# A minibinder along the strand edge of BH2153

The binder covered a patch of the bacterial protein BH2153 where a β-strand and the loop leading into it lie beside a helix near the N-terminus. Every structure described here, like every gain, loss or tie in binding, was computed rather than measured.

Target sequence: MLKIEMLTVETVGALKPLLLELADYHNQTALNFRGLYPLVCADEKIRTLQRGISAGKTVAAVLAVDHAWKGFCVFSHTDVCGSIDYLYIRQELRGQGAGKMLMQWMLERLERLPLKLLELKVVCGNTEAERFYEHYGFAARTITMAKELK

The starting design was an 86-residue minibinder: GLVFEILDLRSDSKDGATYSVRQLRYKNDGEEGYTLYLYRKDKNGKEDIIYAATFSASDVDKEVEFDFKDSDGDKVYLKIRLKEDN

In silico complex, binder last:
């Protein structure tokens, strides 16, 4: 049984294991900067989510499969722009449409807002994610360049 | 009201970690949900969330099992059910 559950300020802290998995996934998938995920620890990411949810600017949800949290998504917005901040599905669910379910869930909510633009970031080298987002009408607009400092 | 009952909890941790459960009741899109949080306390007293599970009132008395690894890579087995608090 698949179920999408919105998270609250009180429940969002339980994303910590999935945030850690997402960082590991980025380290496995990234073309560049492997080993640098995450730059911000999971506890700080959770505090940022809590502040955004409290301000009414952030929505977070989990995908529960047979009661277990096996994926999650987060989106945020200002008055004119929305951002898909996280979309993660555990490996055992990939290829079963779970990512589509979470994306559609987010788009249904974001499209009710008077936004002009939705943005997201894709780890460089993750061509499957690029194709997934292109299917939903996303296209590259800017490139963020990085340099590791010692 | 409804509470979680732990039917079995096992770990291969060698550090003498202890586990505790907390639950929250919430509403999501008008439906009440029940989330169990499993905490692991290490020998130094530090607690971290290592697992969460979500139930609804329709899941009362259903026994559910989870096998997973915590943040230290230790295997954890958890068996629980949601039941009436008498």

A script chose the swaps and made each mutant from the current lead, the best design up to that point. The start itself could not be placed on the target with confidence.

## Binder strands 4 and 5

Introduced into the start, Phe55→Leu produced a loss in predicted binding. The swap traded a ring on strand 4 for a smaller, branched side chain, but neither design had a reliable pose, so no contact explained the loss.

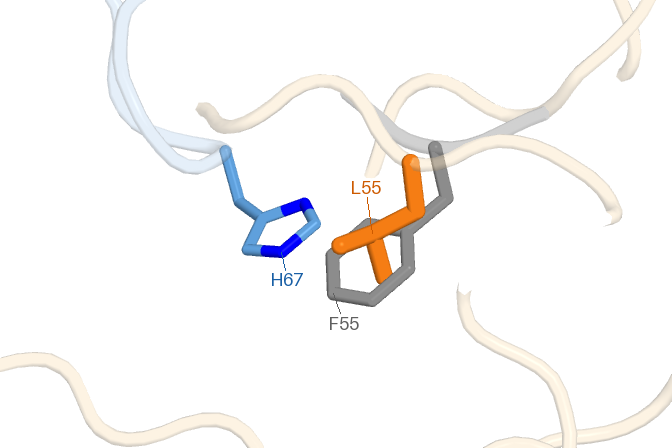
Phe55→Leu near target His67, with the old side chain gray, the new one orange and target residues blue. In every panel, a dashed line is a polar contact in that particular model; the description keeps to bonds found in a majority of the models.

The binder bearing Val64→Tyr was predicted to stick worse than the start. A bulky phenol replaced a compact, strand-favoring residue on strand 5. The placement remained uncertain, leaving the cause open, and the start stayed the current lead.

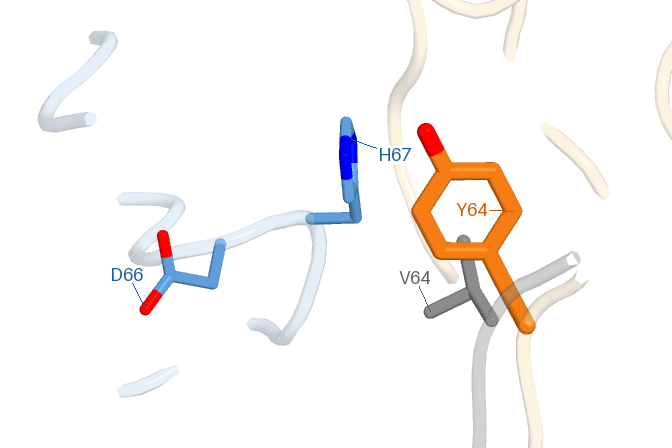
Val64→Tyr near target Asp66 and His67.

Introducing Tyr51→Phe and Thr54→Ser raised predicted binding greatly, and a well-defined complex appeared. On strand 4, Phe51 lay against target Ala68, while Ser54 hydrogen-bonded to target Glu5 and Trp69 and paired its backbone with that of target His67. Shedding a hydroxyl may have suited the nonpolar alanine, and shedding a methyl may have eased a tight polar site. The two effects were not separated, and both swaps were carried forward.

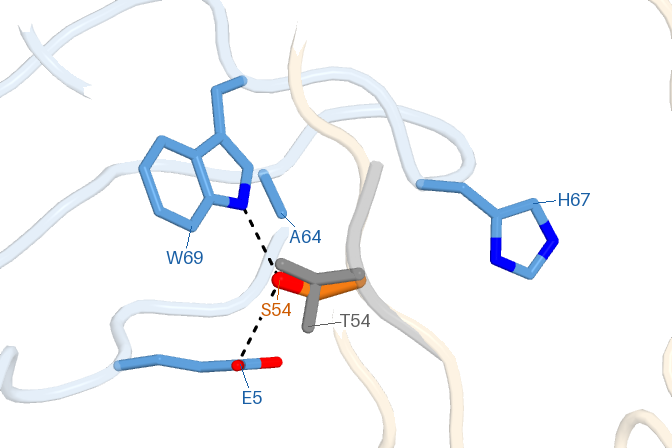
Thr54→Ser among target Glu5, Ala64, His67 and Trp69.

In the new lead, Ala52→Tyr with Phe66→Asp produced a large loss in predicted binding. Binder Ala52 had paired backbones with target Trp69 and nestled against it, while binder Phe66 had covered target His67 and Ala68. The mutant had no dependable pose. Crowding from the tyrosine or loss of nonpolar cover with the aspartate could each have been responsible.

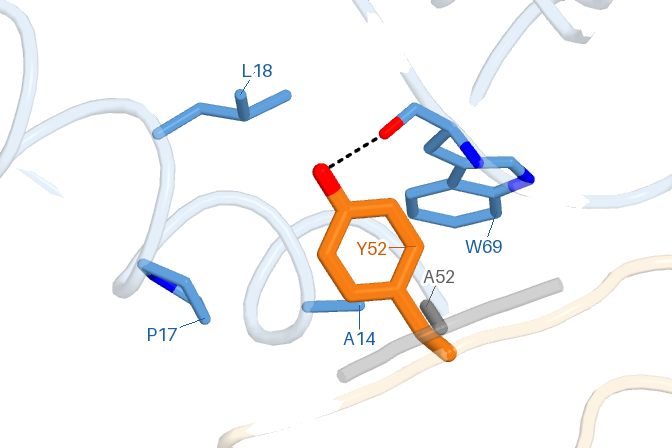
Ala52→Tyr beside target Ala14, Pro17, Leu18 and Trp69.

## Across the binder's sheet

The binder bearing Val21→Leu was predicted to stick about as well as the current lead. Neither side chain at this strand 2 position kept any lasting contact with the target, which probably explained the indifference. The swap was not kept.

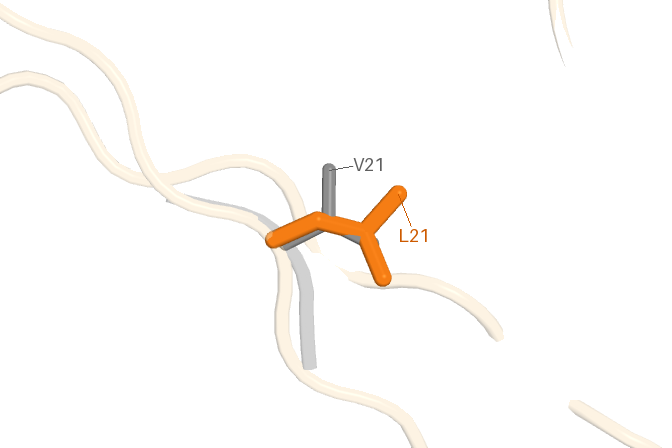
Val21→Leu, with no target residue near enough to be drawn.

Introducing Asp48→Ala and Phe51→Tyr lowered predicted binding sharply. The first removed the carboxylate that had formed a salt bridge with target Lys16, and the second returned a hydroxyl to the ring beside target Ala68. The binder could no longer be placed reliably, so Ser54 was not enough to hold the pose in this setting.

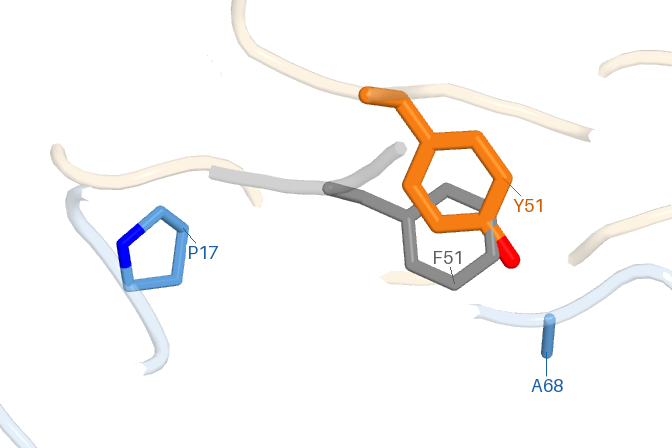
Phe51→Tyr beside target Pro17 and Ala68.

Made together in the current lead, Ala53→Ser and Phe66→Met produced a large drop in predicted binding. Both original residues had touched target His67, and the phenylalanine had also reached target Ala68. No trustworthy pose remained. The swaps looked mild, but a polar hydroxyl and a flexible thioether may have been poor substitutes for a methyl and a flat ring.

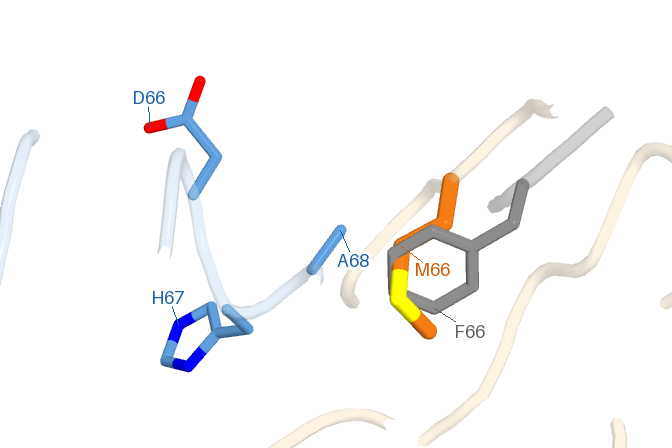
Phe66→Met near target Asp66, His67 and Ala68.

The binder bearing Thr35→Leu was predicted to stick far better than the current lead. From strand 3, the threonine had reached only target Trp69. Leucine kept that contact and extended to Thr11 on the target helix, while binder Ser54 also settled against the tryptophan. The longer, nonpolar side chain probably filled space between the target's helix and strand. This swap was carried forward.

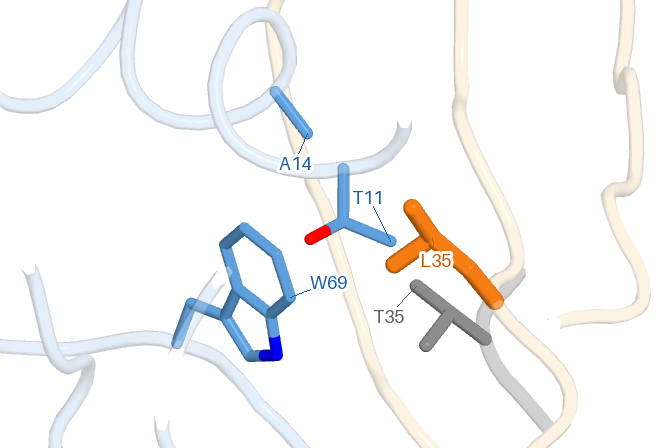
Thr35→Leu with target Thr11, Ala14 and Trp69.

## Around target His67 and Ala68

Introducing Phe51→Tyr and Phe55→Lys lowered predicted binding steeply, even with Leu35 in place. The two binder rings had rested on target Ala68 and His67, respectively, and the mutant's position was uncertain. Adding a hydroxyl to one contact and a charge to the other may have made them costlier to bury.

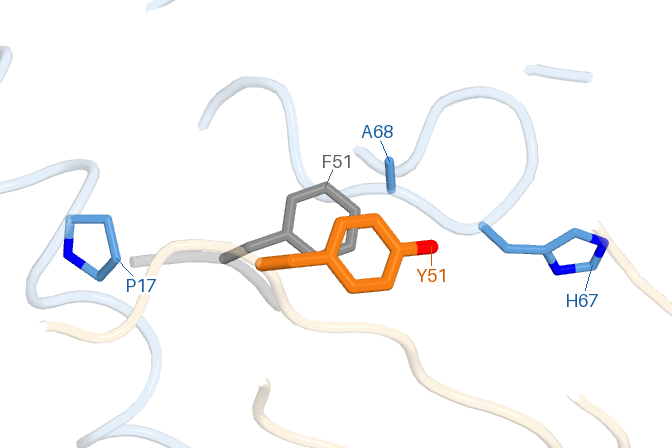
Phe51→Tyr with target Pro17, His67 and Ala68.

Placed in the current lead, Asn28→Asp and Phe51→Leu produced a large loss in predicted binding. Asn28, on binder strand 2, had hydrogen-bonded to the backbone of target Met6. Aspartate, which lacks the amide's donor group, made no persistent contact. Leu51 only grazed target Ala68, suggesting that hydrophobicity alone did not replace the ring's reach, though either swap could have driven the loss.

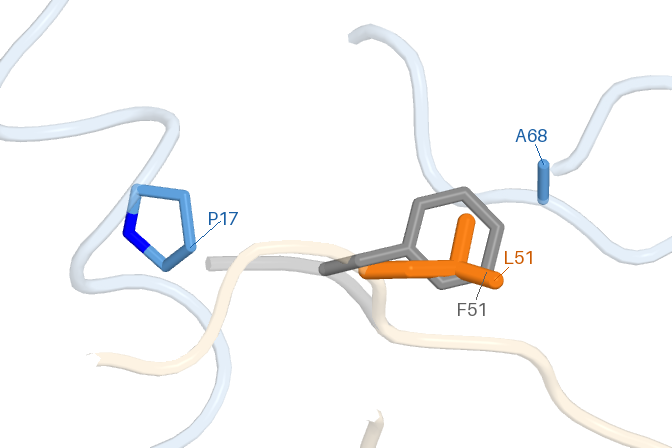
Phe51→Leu beside target Pro17 and Ala68.

The binder bearing Phe55→Ser and Asp59→Leu was predicted to stick far worse than the current lead. Both Phe55 and the binder's loop residue Asp59 had leaned on target His67, and without them no convincing pose was found. Serine plausibly offered the imidazole too little surface, but the leucine's share was unknown.

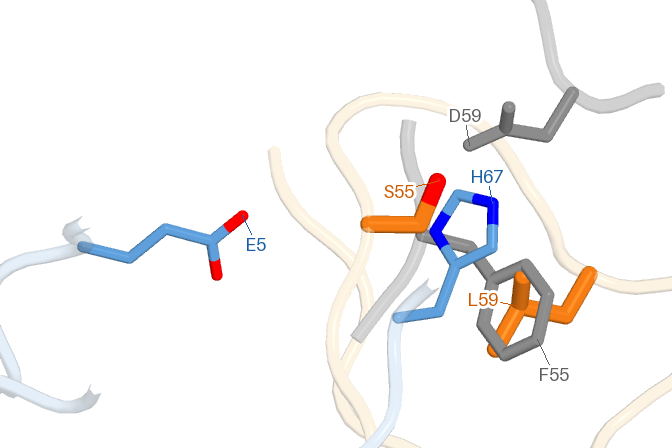
Phe55→Ser and Asp59→Leu with target Glu5 and His67.

Introducing Phe55→Tyr alone lowered predicted binding greatly. The new ring still lay against target His67, but binder Phe66 lost its contact with that histidine and binder Tyr26 lost its hydrogen bond to target Glu5. Accommodating a single hydroxyl seemed to have shifted other parts of the interface. The current lead stood.

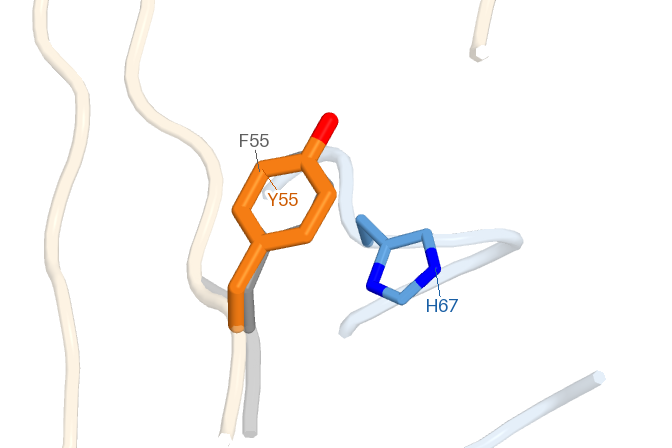
Phe55→Tyr beside target His67.

## The target helix and the neighboring strand

Added to the current lead, Lys27→Arg and Tyr37→Lys produced a gain in predicted binding. Binder position 27 merely brushed target Thr8 before and after. On strand 3, Tyr37 had made no lasting contact, whereas Lys37 lay against target Ala14, presumably through its methylene chain. That pointed toward position 37, although neither swap was tested alone. Both were carried forward.

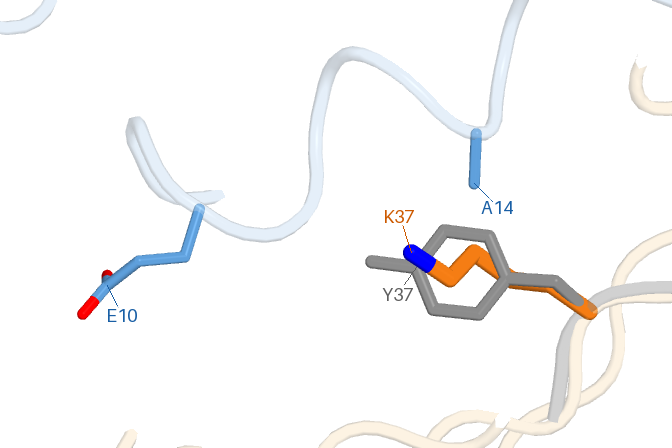
Tyr37→Lys near target Glu10 and Ala14.

The binder bearing Lys37→Leu and Ala53→Thr was predicted to stick far worse than this new lead. Leu37 still touched target Ala14. Thr53 exchanged alanine's packing against target His67 for a hydrogen bond to its backbone, and binder Asp59 gained a hydrogen bond to the same residue. However, binder Leu24, Asp48 and Ile49 lost their packing against target Glu10, Lys16 and Ala14, respectively. The added bonds apparently did not make up for a looser fit along the helix.

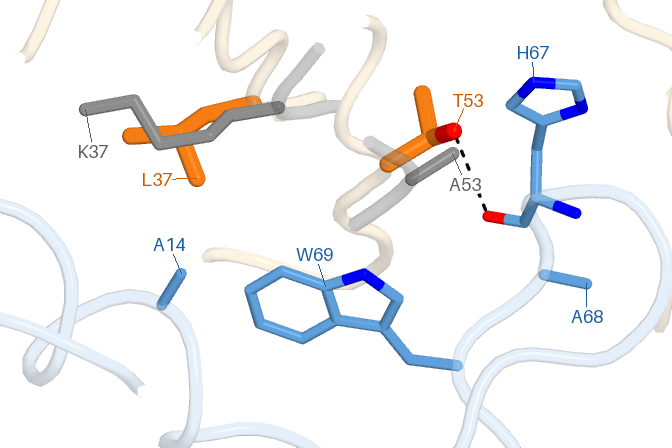
Ala53→Thr and Lys37→Leu with target Ala14, His67, Ala68 and Trp69.

Introducing Tyr26→Arg and Phe66→Tyr lowered predicted binding. Binder Tyr26 had hydrogen-bonded to target Glu5 and rested on target Thr11, while arginine only skimmed the threonine. Tyr66 kept target Ala68 and bonded to the backbone of target Asp66, but gave up target His67. Binder Asn28 also lost its bond to target Met6, and binder Asp48 and Ser54 their packing against target Lys16 and Trp69. One new hydrogen bond seemed a poor exchange.

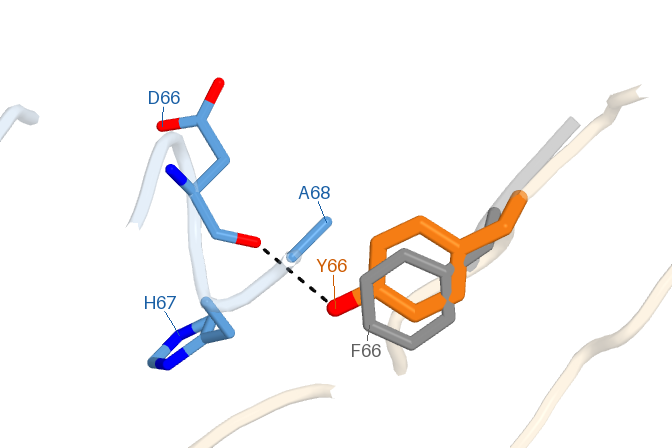
Phe66→Tyr beside target Asp66, His67 and Ala68.

In the current lead, Phe51→Glu with Ala53→Gly produced a loss in predicted binding. Glu51 traded the ring's contact with target Ala68 for a salt bridge to target Arg90. Where Ala53 had pressed on target His67, glycine made only glancing contacts. Binder Leu35 gained target Ala14, but binder Ser54 and Phe66 stopped packing against target Trp69 and His67, respectively. The salt bridge may have offset part of the lost packing.

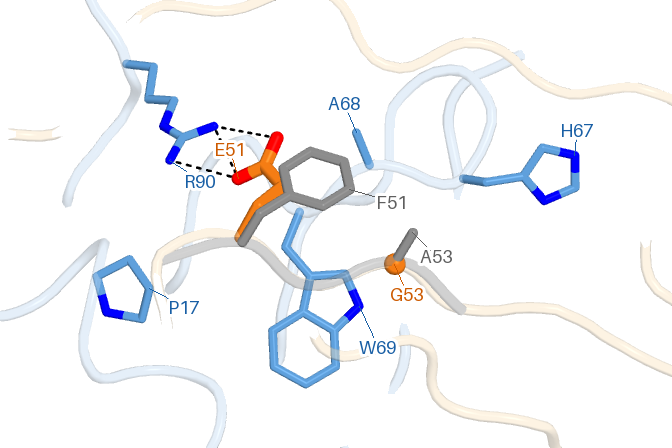
Phe51→Glu and Ala53→Gly with target Pro17, His67, Ala68, Trp69 and Arg90.

The binder bearing Asn28→Val and Phe55→Leu was predicted to stick about as well as the current lead. Val28 replaced the hydrogen bond to target Met6 with packing across target Glu5, Met6 and Thr8. Leu55 stayed on target His67, and binder Leu35 picked up target Ala14. Since Phe55→Leu had set back the start, it was either tolerated in this background or balanced by the valine. Neither swap was kept.

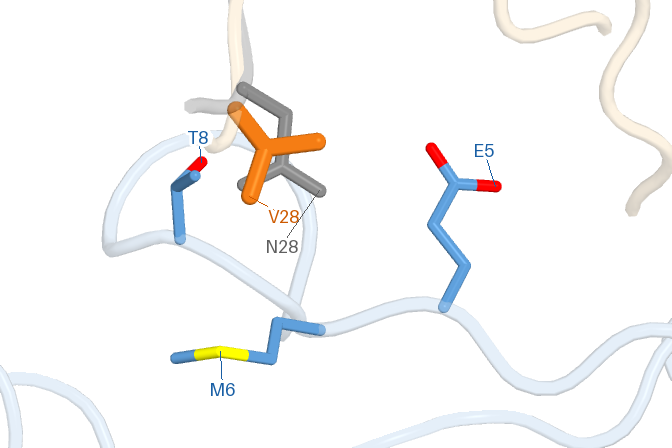
Asn28→Val beside target Glu5, Met6 and Thr8.

Introducing Ala52→Met lowered predicted binding sharply. Methionine preserved alanine's backbone pairing and packing with target Trp69, and also reached target Ala14, Pro17 and Leu18. Yet binder Lys37 and Ile49 both came off target Ala14, and binder Asp48 no longer packed against target Lys16. The larger side chain probably wedged the binder away from the helix, a reading that also fitted the earlier mutant with tyrosine here.

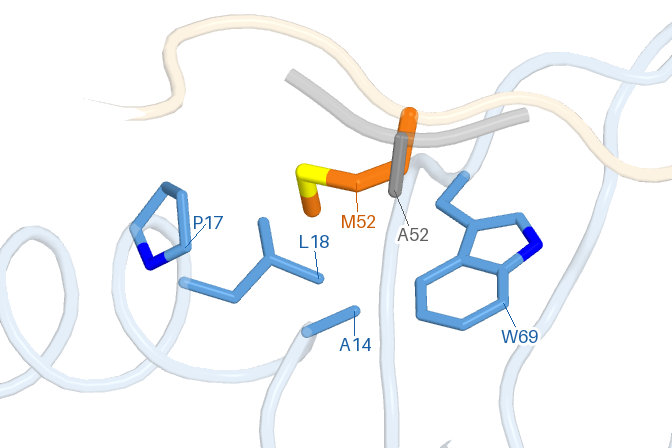
Ala52→Met among target Ala14, Pro17, Leu18 and Trp69.

## The interface as a whole

The best design carried Lys27→Arg, Thr35→Leu, Tyr37→Lys, Tyr51→Phe and Thr54→Ser. It was predicted to bind far better than the start, with a confidently modelled interface.

Its sequence: GLVFEILDLRSDSKDGATYSVRQLRYRNDGEEGYLLKLYRKDKNGKEDIIFAASFSASDVDKEVEFDFKDSDGDKVYLKIRLKEDN

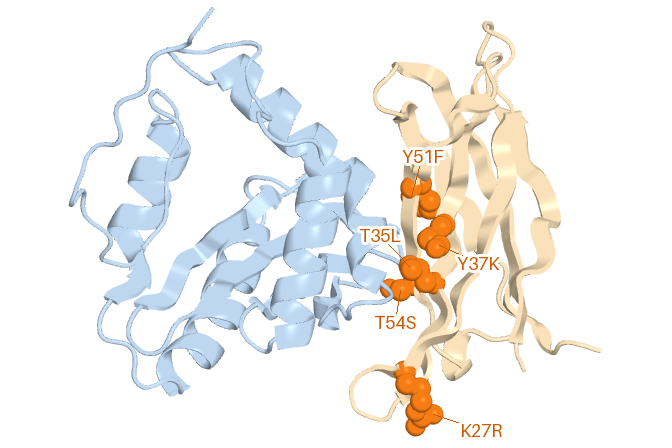
The whole final complex, with the target pale blue, the binder pale orange and side chains that differ from the start as orange spheres.

The predictions favored a binder whose strand 4 paired with the backbone of target His67 and Trp69 through small residues: alanine at 52, flanked by another at 53, and serine at 54 to hydrogen-bond with target Glu5 and Trp69. Around that core, they favored phenylalanines at binder positions 51, 55 and 66 to cover target His67 and Ala68, with leucine at 55 acceptable in one pairing.

Toward the helix, the clearest preference was for leucine at binder position 35, spanning target Thr11 and Trp69. The favored arrangement also had binder Lys37 and Ile49 against target Ala14, Asp48 in a salt bridge with target Lys16, and Tyr26 bonded to target Glu5, though none of these was tested singly.

The predictions disfavored bulk at binder position 52 and a hydroxyl on the ring at 55. On the weaker evidence of paired swaps, they also disfavored replacing Phe51, Ala53 or Phe66. Above all, they favored keeping the binder seated on both helix and strand over adding a local contact at the expense of that fit.